The target is the flagellar secretion chaperone FliS from Clostridium.

Target sequence: MQNLGGYNAYRNNSVNYASKNQLLLMLVDGAVKFSKLALKGIEEKNVSLAHENLIKTQNIFNELIVTLDVEAGGEWAKNLRSVYGFIVESLVKANLTKSKEEMEKVLSLVIDVRNLWHEAYEKSIKEA

Starting binder sequence: QILSLISINKNPRFLLFFLKRLKKILRKIGENFVKGDEEAQEMVEELIEEVEEMIEEAEEEIQ

Here is the predicted structure of the unmutated complex.
Amino acid sequence: MQNLGGYNAYRNNSVNYASKNQLLLMLVDGAVKFSKLALKGIEEKNVSLAHENLIKTQNIFNELIVTLDVEAGGEWAKNLRSVYGFIVESLVKANLTKSKEEMEKVLSLVIDVRNLWHEAYEKSIKEA
Amino acid sequence: QILSLISINKNPRFLLFFLKRLKKILRKIGENFVKGDEEAQEMVEELIEEVEEMIEEAEEEIQ
């Protein structure tokens, strides 16, 4: 008594939103990677390495801000956008000061955001 | 982005999970990054209160 069409519709919907979730996870993974390289640059007094990777990290969070649909998410999405904005400001400060302490503090936040989305994704596939 | 946000809002248990993590991040910002900045401290406290209200609402929907 199985209908044929349901399997194909399910696959198409999965591809659409899975691609967007995969991009999000790639971005937050990249942010952690670049933040760690920036810290390495600060520790080694390699200004070019620190600067380049801090800019890459800032670009990722600016992209997260631009693509976040606060209308669909409502208040909590606005709060998350504020967190992203604060992280960008903290990355700028870390880049201006080249402070190991400032960089370690913002790295902790970048990791928290990466973990937020990975845990959310893992929960979404278990609940589906 | 859009699809992920919609899924979070449709499941109160998932929303509660997400909000608790968001609140933890906001508390870390308030404790470690905005000391000595009264305006920033007030902004972070307001964001935490908003998230706490959303947590209460989600808990009511589960019960």

All structures were computed rather than measured, so read every effect on binding as a prediction.

The first variant changed the binder's leucine 5 to glutamate and phenylalanine 14 to leucine, and predicted recognition of the target improved greatly. Leu5 had touched only target Trp76. Glu5 also lay against target Leu68, Asp69, Ala72 and Gly73, and hydrogen-bonded to the backbone of Asp69 despite their like charges. Leu14 kept target Ala120 and Lys123 but let go of Ser124. Glu5's wider footprint may explain the gain, although neither mutation was tested alone. This variant became the template, the design on which further mutations were made.

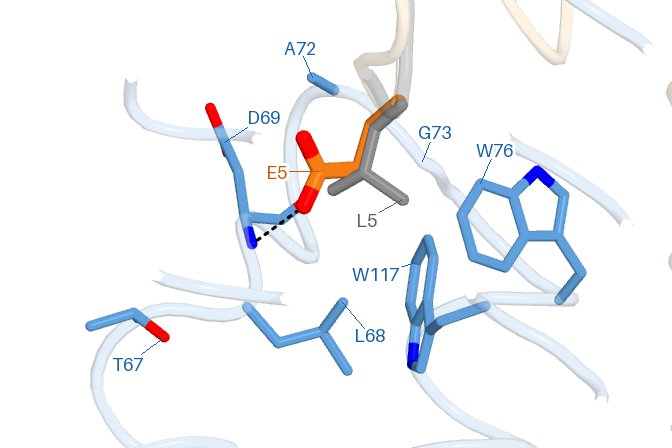
Leucine 5 to glutamate, with the old side chain gray, the new one orange, and target residues including Asp69 and Trp76 blue. The close-ups each come from a single predicted structure, whose polar contacts are dashed; only those that persist from model to model count as bonds in the text.

When it came to glutamate 5 to lysine in the first helix with isoleucine 25 to arginine in the second, predicted binding got much worse. The binder could no longer be placed reliably, leaving no new contacts to interpret. Lysine cannot accept a hydrogen bond as glutamate can, and arginine may have fitted poorly where Ile25 had rested against target Asp112.

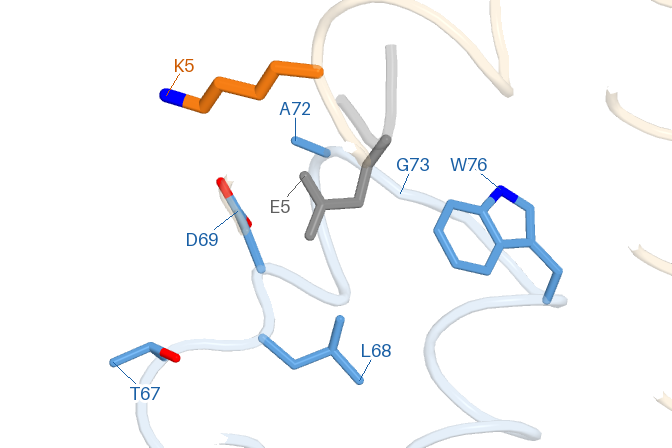
Glutamate 5 to lysine, with target Leu68, Asp69 and Trp76.

Per the model, binding after isoleucine 2 to proline, isoleucine 29 to valine, phenylalanine 33 to leucine and leucine 47 to alanine moved upward. Pro2 settled against target Ile125, whereas Ile2 had only grazed Asn21. Val29 kept the same hydrophobic target partners, Val83, Phe86 and Leu109. Leu33 traded target Lys105, Val106 and Leu109 for Phe86, and Ala47 largely withdrew from target Asn79. Smaller side chains apparently sufficed, though the credit cannot be divided. All four mutations were carried into the new template.

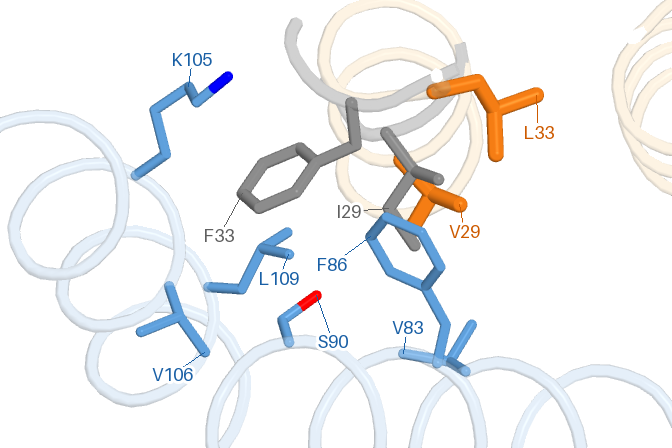
Isoleucine 29 to valine and phenylalanine 33 to leucine, with target Val83, Phe86 and Leu109.

Isoleucine 8 to glutamine with phenylalanine 17 to tyrosine: a much worse predicted binder. Ile8 had leaned on target Trp76, while the polar Gln8 found no lasting partner. Tyr17 gained a hydrogen bond to target Glu119 but left Ala120, and the binder's Glu5 lost its bond to the target's backbone. Uncovering part of the tryptophan ring plausibly cost more than the new bond repaid.

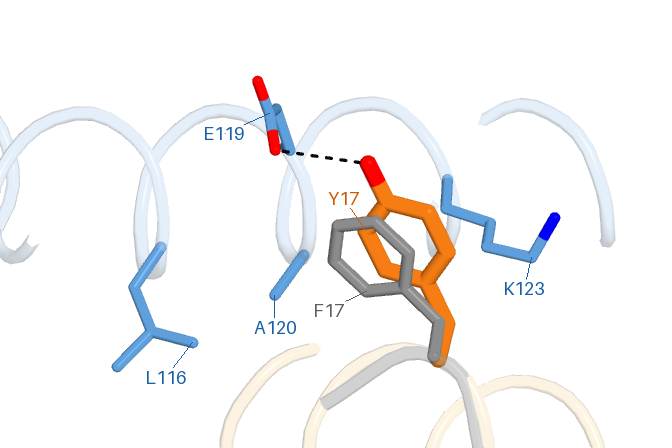
Phenylalanine 17 to tyrosine, with target Glu119, Ala120 and Lys123.

With leucine 22 changed to serine and valine 34 to leucine, the prediction was that recognition would deteriorate. Leu22 had nestled against target Trp76 and Leu80, but Ser22 only skimmed Asn79, Leu80 and Val83. Leu34 made fuller contact with target Lys93. The likelier culprit was serine, too small and polar to fill a hydrophobic space.

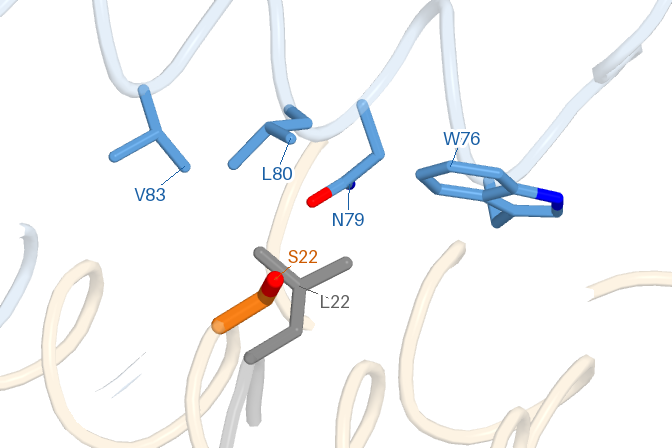
Leucine 22 to serine, with target Trp76, Leu80 and Val83.

As for leucine 3 to valine, isoleucine 6 to phenylalanine, phenylalanine 18 to leucine and lysine 28 to methionine, modelled binding got much worse. The binder shifted, and Phe6 took over the target patch of Trp117, Ala120, Tyr121 and Ser124 that Leu3 had covered. Leu18 fell short of target Trp117, and Met28 lacked lysine's polar bonds to target Ser108 and Asp112. With the whole pose altered, no single mutation could be blamed.

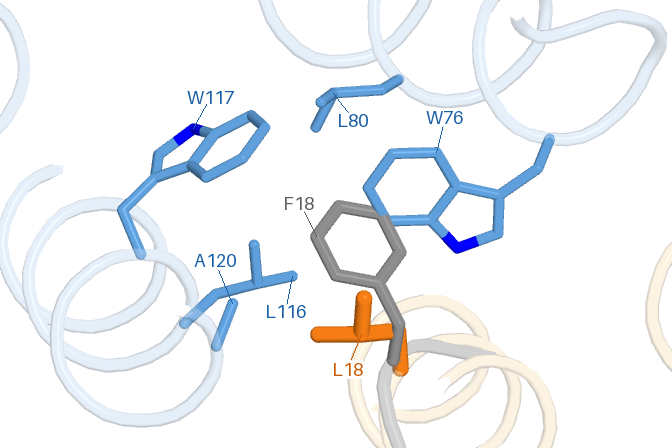
Phenylalanine 18 to leucine, with target Trp76, Leu116 and Trp117.

After leucine 3 to glutamate and methionine 54 to leucine, computed binding moved downward from the template. Glu3 abandoned the patch around target Trp117 and Tyr121, along with the bond to Asn21. Leu54, in the third helix, still reached target Trp76 and added Glu75. This points toward position 3, since burying a charge against aromatic rings means stripping away its water for little return.

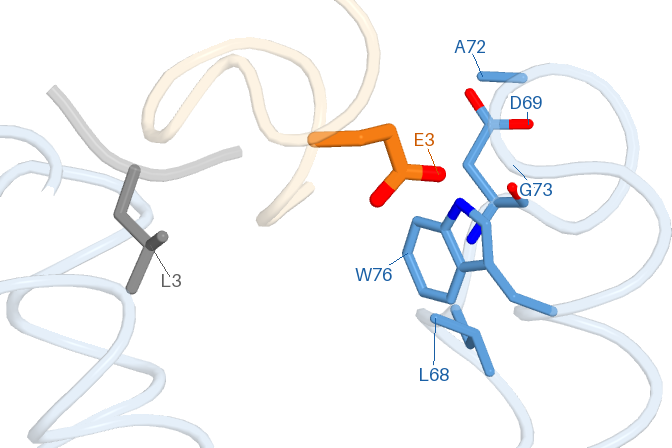
Leucine 3 to glutamate, with the old binder laid onto the new pose beside target Leu68, Asp69 and Trp76.

Leucine 3 to proline with glutamate 5 to isoleucine: a worse binder, by prediction. Both positions lost their broad contacts, Pro3 merely brushing target Asn21 and Ile5 target Trp76. Proline restricts the backbone and isoleucine's side chain cannot hydrogen-bond, so either could have loosened the binder's N-terminal end.

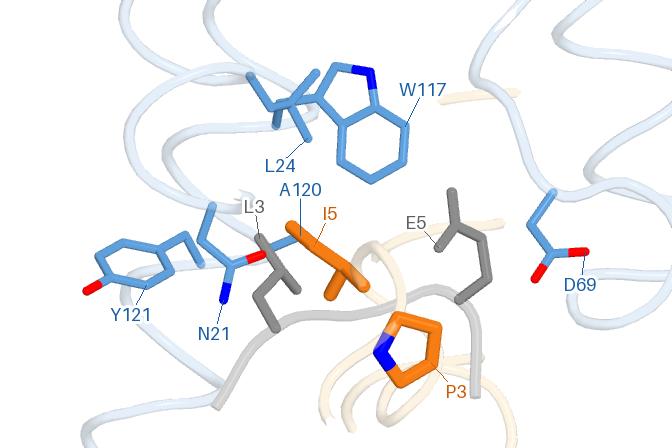
Glutamate 5 to isoleucine and leucine 3 to proline, with the old binder laid onto the new pose beside target Asn21, Asp69 and Trp117.

With phenylalanine 17 changed to aspartate and glutamate 50 to asparagine, recognition was expected to continue essentially unaltered. Asp17 kept target Lys123 but gave up Glu119 and Ala120. Asn50 preserved the hydrogen bond to target Asn79 while removing a negative charge beside Glu75. The effects may have cancelled, or both may have been small. Neither mutation was carried forward.

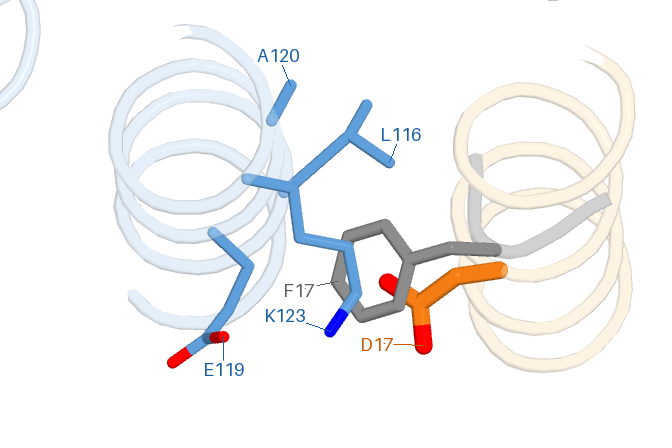
Phenylalanine 17 to aspartate, with target Glu119, Ala120 and Lys123.

When it came to asparagine 9 to methionine, leucine 15 to valine, leucine 19 to glutamate and lysine 28 to asparagine, predicted binding got much worse. Asn9 had hydrogen-bonded to target Trp76 and the backbone of Ala72 and Gly73, whereas Met9 offered only nonpolar contact. Val15 and Glu19 both retreated from target Trp76. Asn28 replaced the salt bridge to target Asp112 with a hydrogen bond. Much of the damage probably centred on the tryptophan's surroundings.

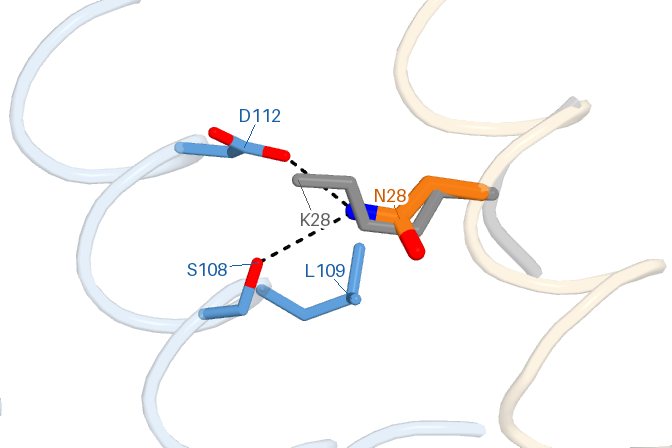
Lysine 28 to asparagine, with target Ser108, Leu109 and Asp112.

Per the model, binding after isoleucine 8 to tryptophan, lysine 28 to valine, valine 29 to asparagine and alanine 47 to tyrosine moved steeply downward. No dependable arrangement of the complex emerged, so only the old contacts offered clues. The larger rings may have crowded target Trp76 and Asn79, and Asn29 put a polar amide where valine had met target Val83, Phe86 and Leu109.

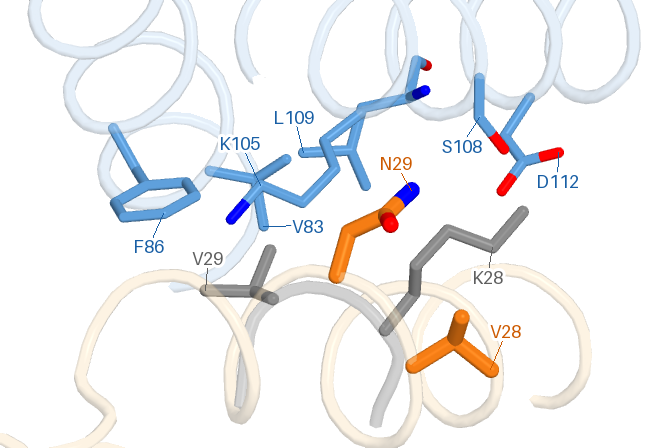
Valine 29 to asparagine and lysine 28 to valine, with the variant laid onto the template's pose beside target Phe86, Leu109 and Asp112.

Glutamine 1 to tyrosine with isoleucine 25 to tyrosine: a worse binder in the model. Tyr1 lost glutamine's hydrogen bonds to target Asn21. Tyr25 reached target Leu109 and Val113 but left Leu116, while the binder's Leu14 and Phe17 came off target Ala120. The bulky ring may have nudged the second helix out of place, a reminder that local gains can accompany losses elsewhere.

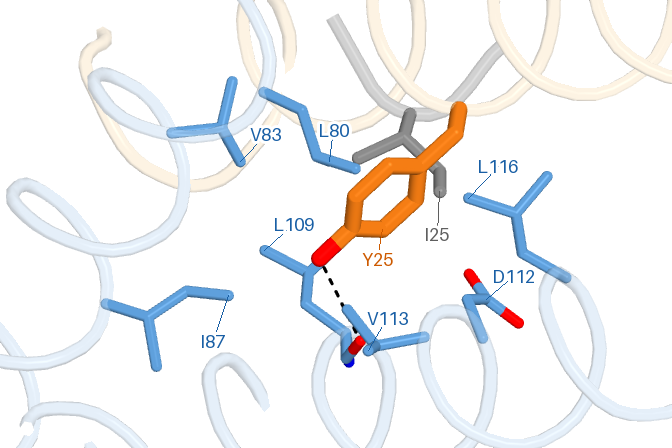
Isoleucine 25 to tyrosine, with target Val83, Leu109, Val113 and Leu116.

With leucine 3 changed to tyrosine and methionine 54 to valine, recognition was predicted to deteriorate sharply. Tyr3 held on to target Trp117 and Tyr121 but leaned toward Asn21 and Leu24, away from Ala120 and Ser124. Val54 no longer reached target Trp76. Valine is shorter than methionine and less comfortable in a helix, so both positions could have contributed.

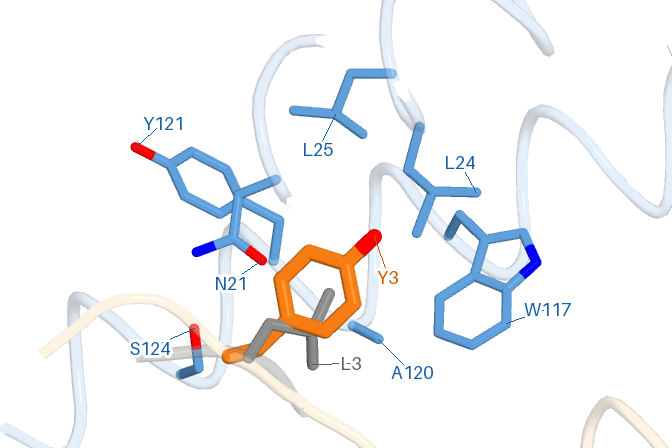
Leucine 3 to tyrosine, with target Asn21, Leu24, Trp117 and Tyr121.

As for isoleucine 6 to glutamine, asparagine 9 to isoleucine, leucine 15 to isoleucine and phenylalanine 17 to arginine, computed binding got worse. Gln6 left target Ala72, and Ile9 could not make asparagine's hydrogen bonds. Ile15 sat more closely against target Trp76, and Arg17 formed a salt bridge with target Glu119, though near the like charge of Lys123. These additions seemingly could not offset the first helix's losses.

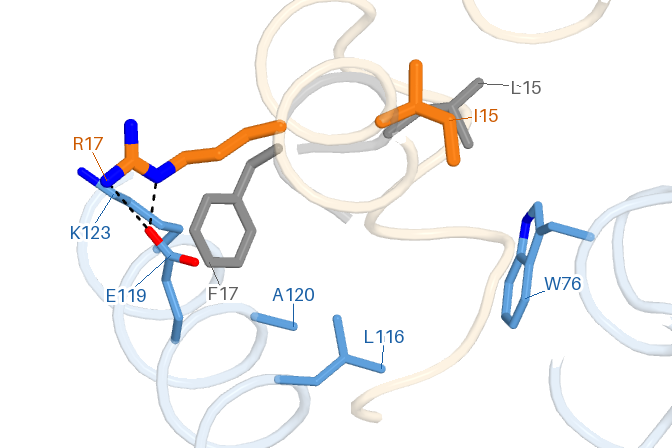
Phenylalanine 17 to arginine and leucine 15 to isoleucine, with target Trp76, Glu119 and Lys123.

After glutamate 5 to tyrosine and valine 34 to glycine, modelled binding fell below the template's. Tyr5 reached target Trp117 but lost Ala72, Gly73 and the bond to Asp69. Meanwhile the binder's Leu3 came away from that same tryptophan, suggesting that the new ring displaced it. Gly34 surrendered only a faint contact with target Lys93, though glycine can also loosen a loop.

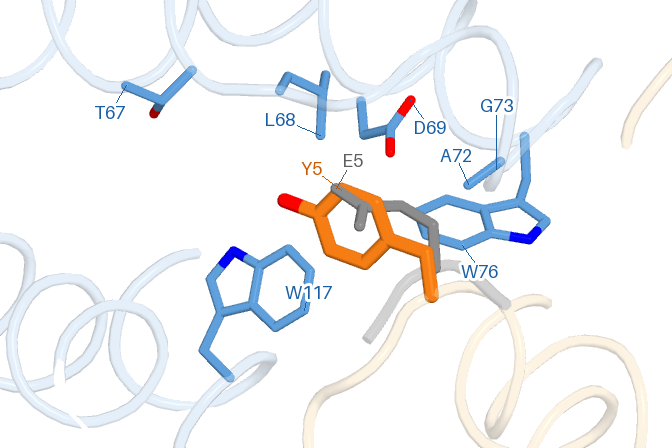
Glutamate 5 to tyrosine, with target Asp69, Trp76 and Trp117.

Arginine 21 to aspartate with lysine 28 to glutamine: essentially no change in predicted binding. The salt bridges to target Glu119 and Asp112 both disappeared, yet Asp21 still rested on target Leu116 and Gln28 on target Leu109. Salt bridges open to water often contribute little, which may have been the case here. The template stayed as it was.

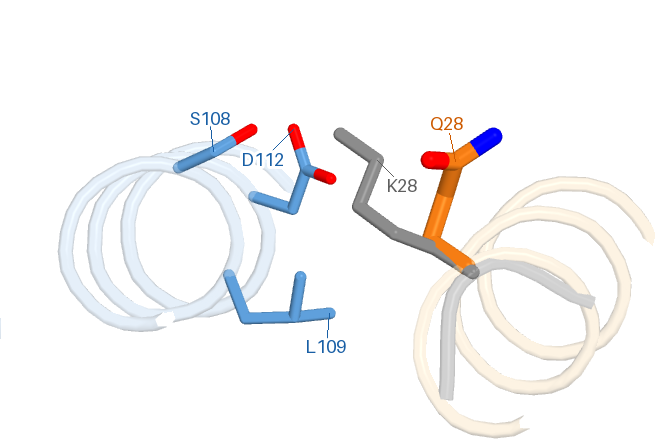
Lysine 28 to glutamine, with target Ser108, Leu109 and Asp112.

With arginine 21 changed to valine and leucine 22 to serine, recognition was expected to deteriorate. Val21 kept target Leu116 without the salt bridge, while Ser22 lost target Trp76 and Leu80. Since the bridge had just appeared dispensable and Ser22 had already featured in a poorer variant, the missing leucine was the likelier cause.

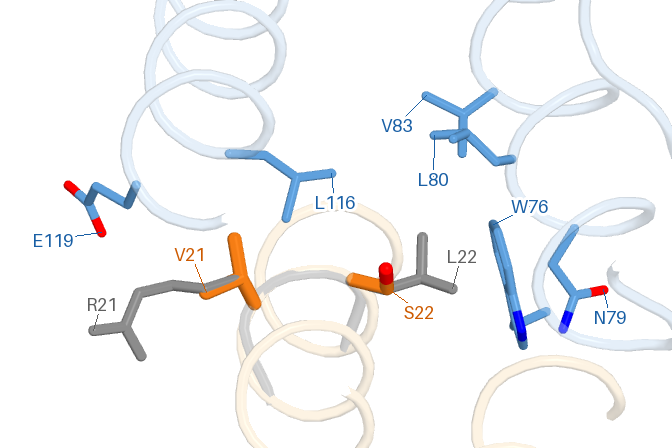
Leucine 22 to serine and arginine 21 to valine, with target Trp76, Leu80, Leu116 and Glu119.

When it came to glutamine 1 to arginine, glutamate 5 to lysine, isoleucine 8 to serine and isoleucine 25 to leucine, predicted binding got worse. Arg1 lost the bonds to target Asn21, and Ser8 left target Trp76. Lys5 strayed from target Asp69 despite their opposite charges. Leu25 made the milder exchange of target Leu116 for Val113, so the trouble probably lay near the binder's N-terminus.

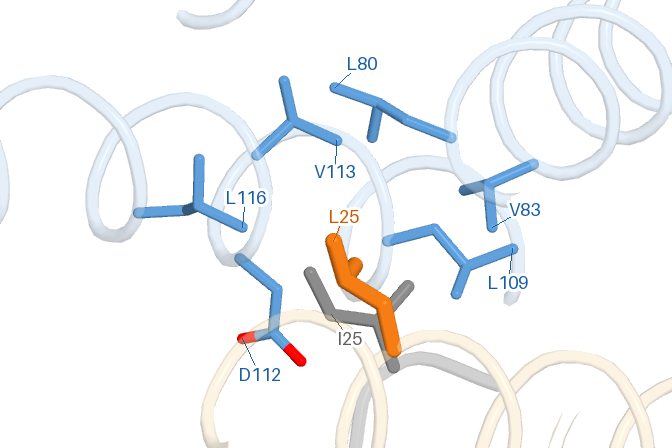
Isoleucine 25 to leucine, with target Val83, Asp112, Val113 and Leu116.

Per the model, binding after isoleucine 8 to valine, asparagine 9 to serine, arginine 21 to alanine and asparagine 32 to leucine dropped steeply. Val8 and Ser9 both stayed with target Trp76, but serine missed the backbone of Ala72 and Gly73. Ala21 scarcely reached target Leu116, while Leu32 added target Leu109. The lost backbone bonds may have mattered, but these modest changes do not fully explain so large a fall.

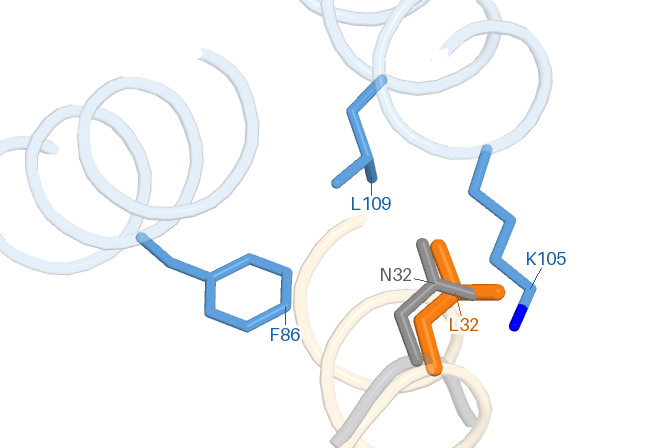
Asparagine 32 to leucine, with target Phe86, Lys105 and Leu109.

The best design overall was the third variant, which carried Pro2, Glu5, Leu14, Val29, Leu33 and Ala47. It was predicted to bind far better than the starting design, with a confidently modelled interface.

Final binder sequence: QPLSEISINKNPRLLLFFLKRLKKILRKVGENLVKGDEEAQEMVEEAIEEVEEMIEEAEEEIQ

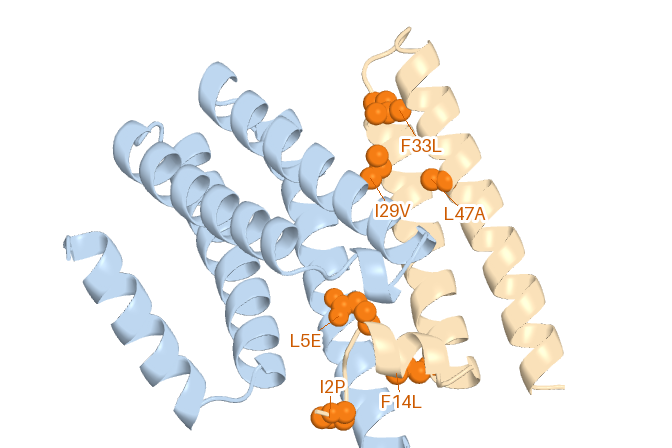
The whole final complex, with the target pale blue, the binder pale orange and the side chains that differ from the start as orange spheres.

The predictions favor a binder that covers the target's hydrophobic surface with closely fitting side chains, although mutations always came in groups and each preference is an inference. The binder's Ile8, Phe18, Leu19, Leu22 and Met54 surround target Trp76, and its Leu3 covers the patch at target Trp117 and Tyr121. Moderately sized aliphatic residues at binder positions 25, 29 and 33 suit the surface around target Val83, Phe86 and Leu109. The favored polar residues are the binder's Glu5 and Asn9, which hydrogen-bond to the target's backbone, whereas the salt bridges from positions 21 and 28 appear optional. The predictions argue against replacing Leu3, Glu5 or Asn9, against polar residues at binder positions 8 and 22, and against bulky or charged ones at position 25.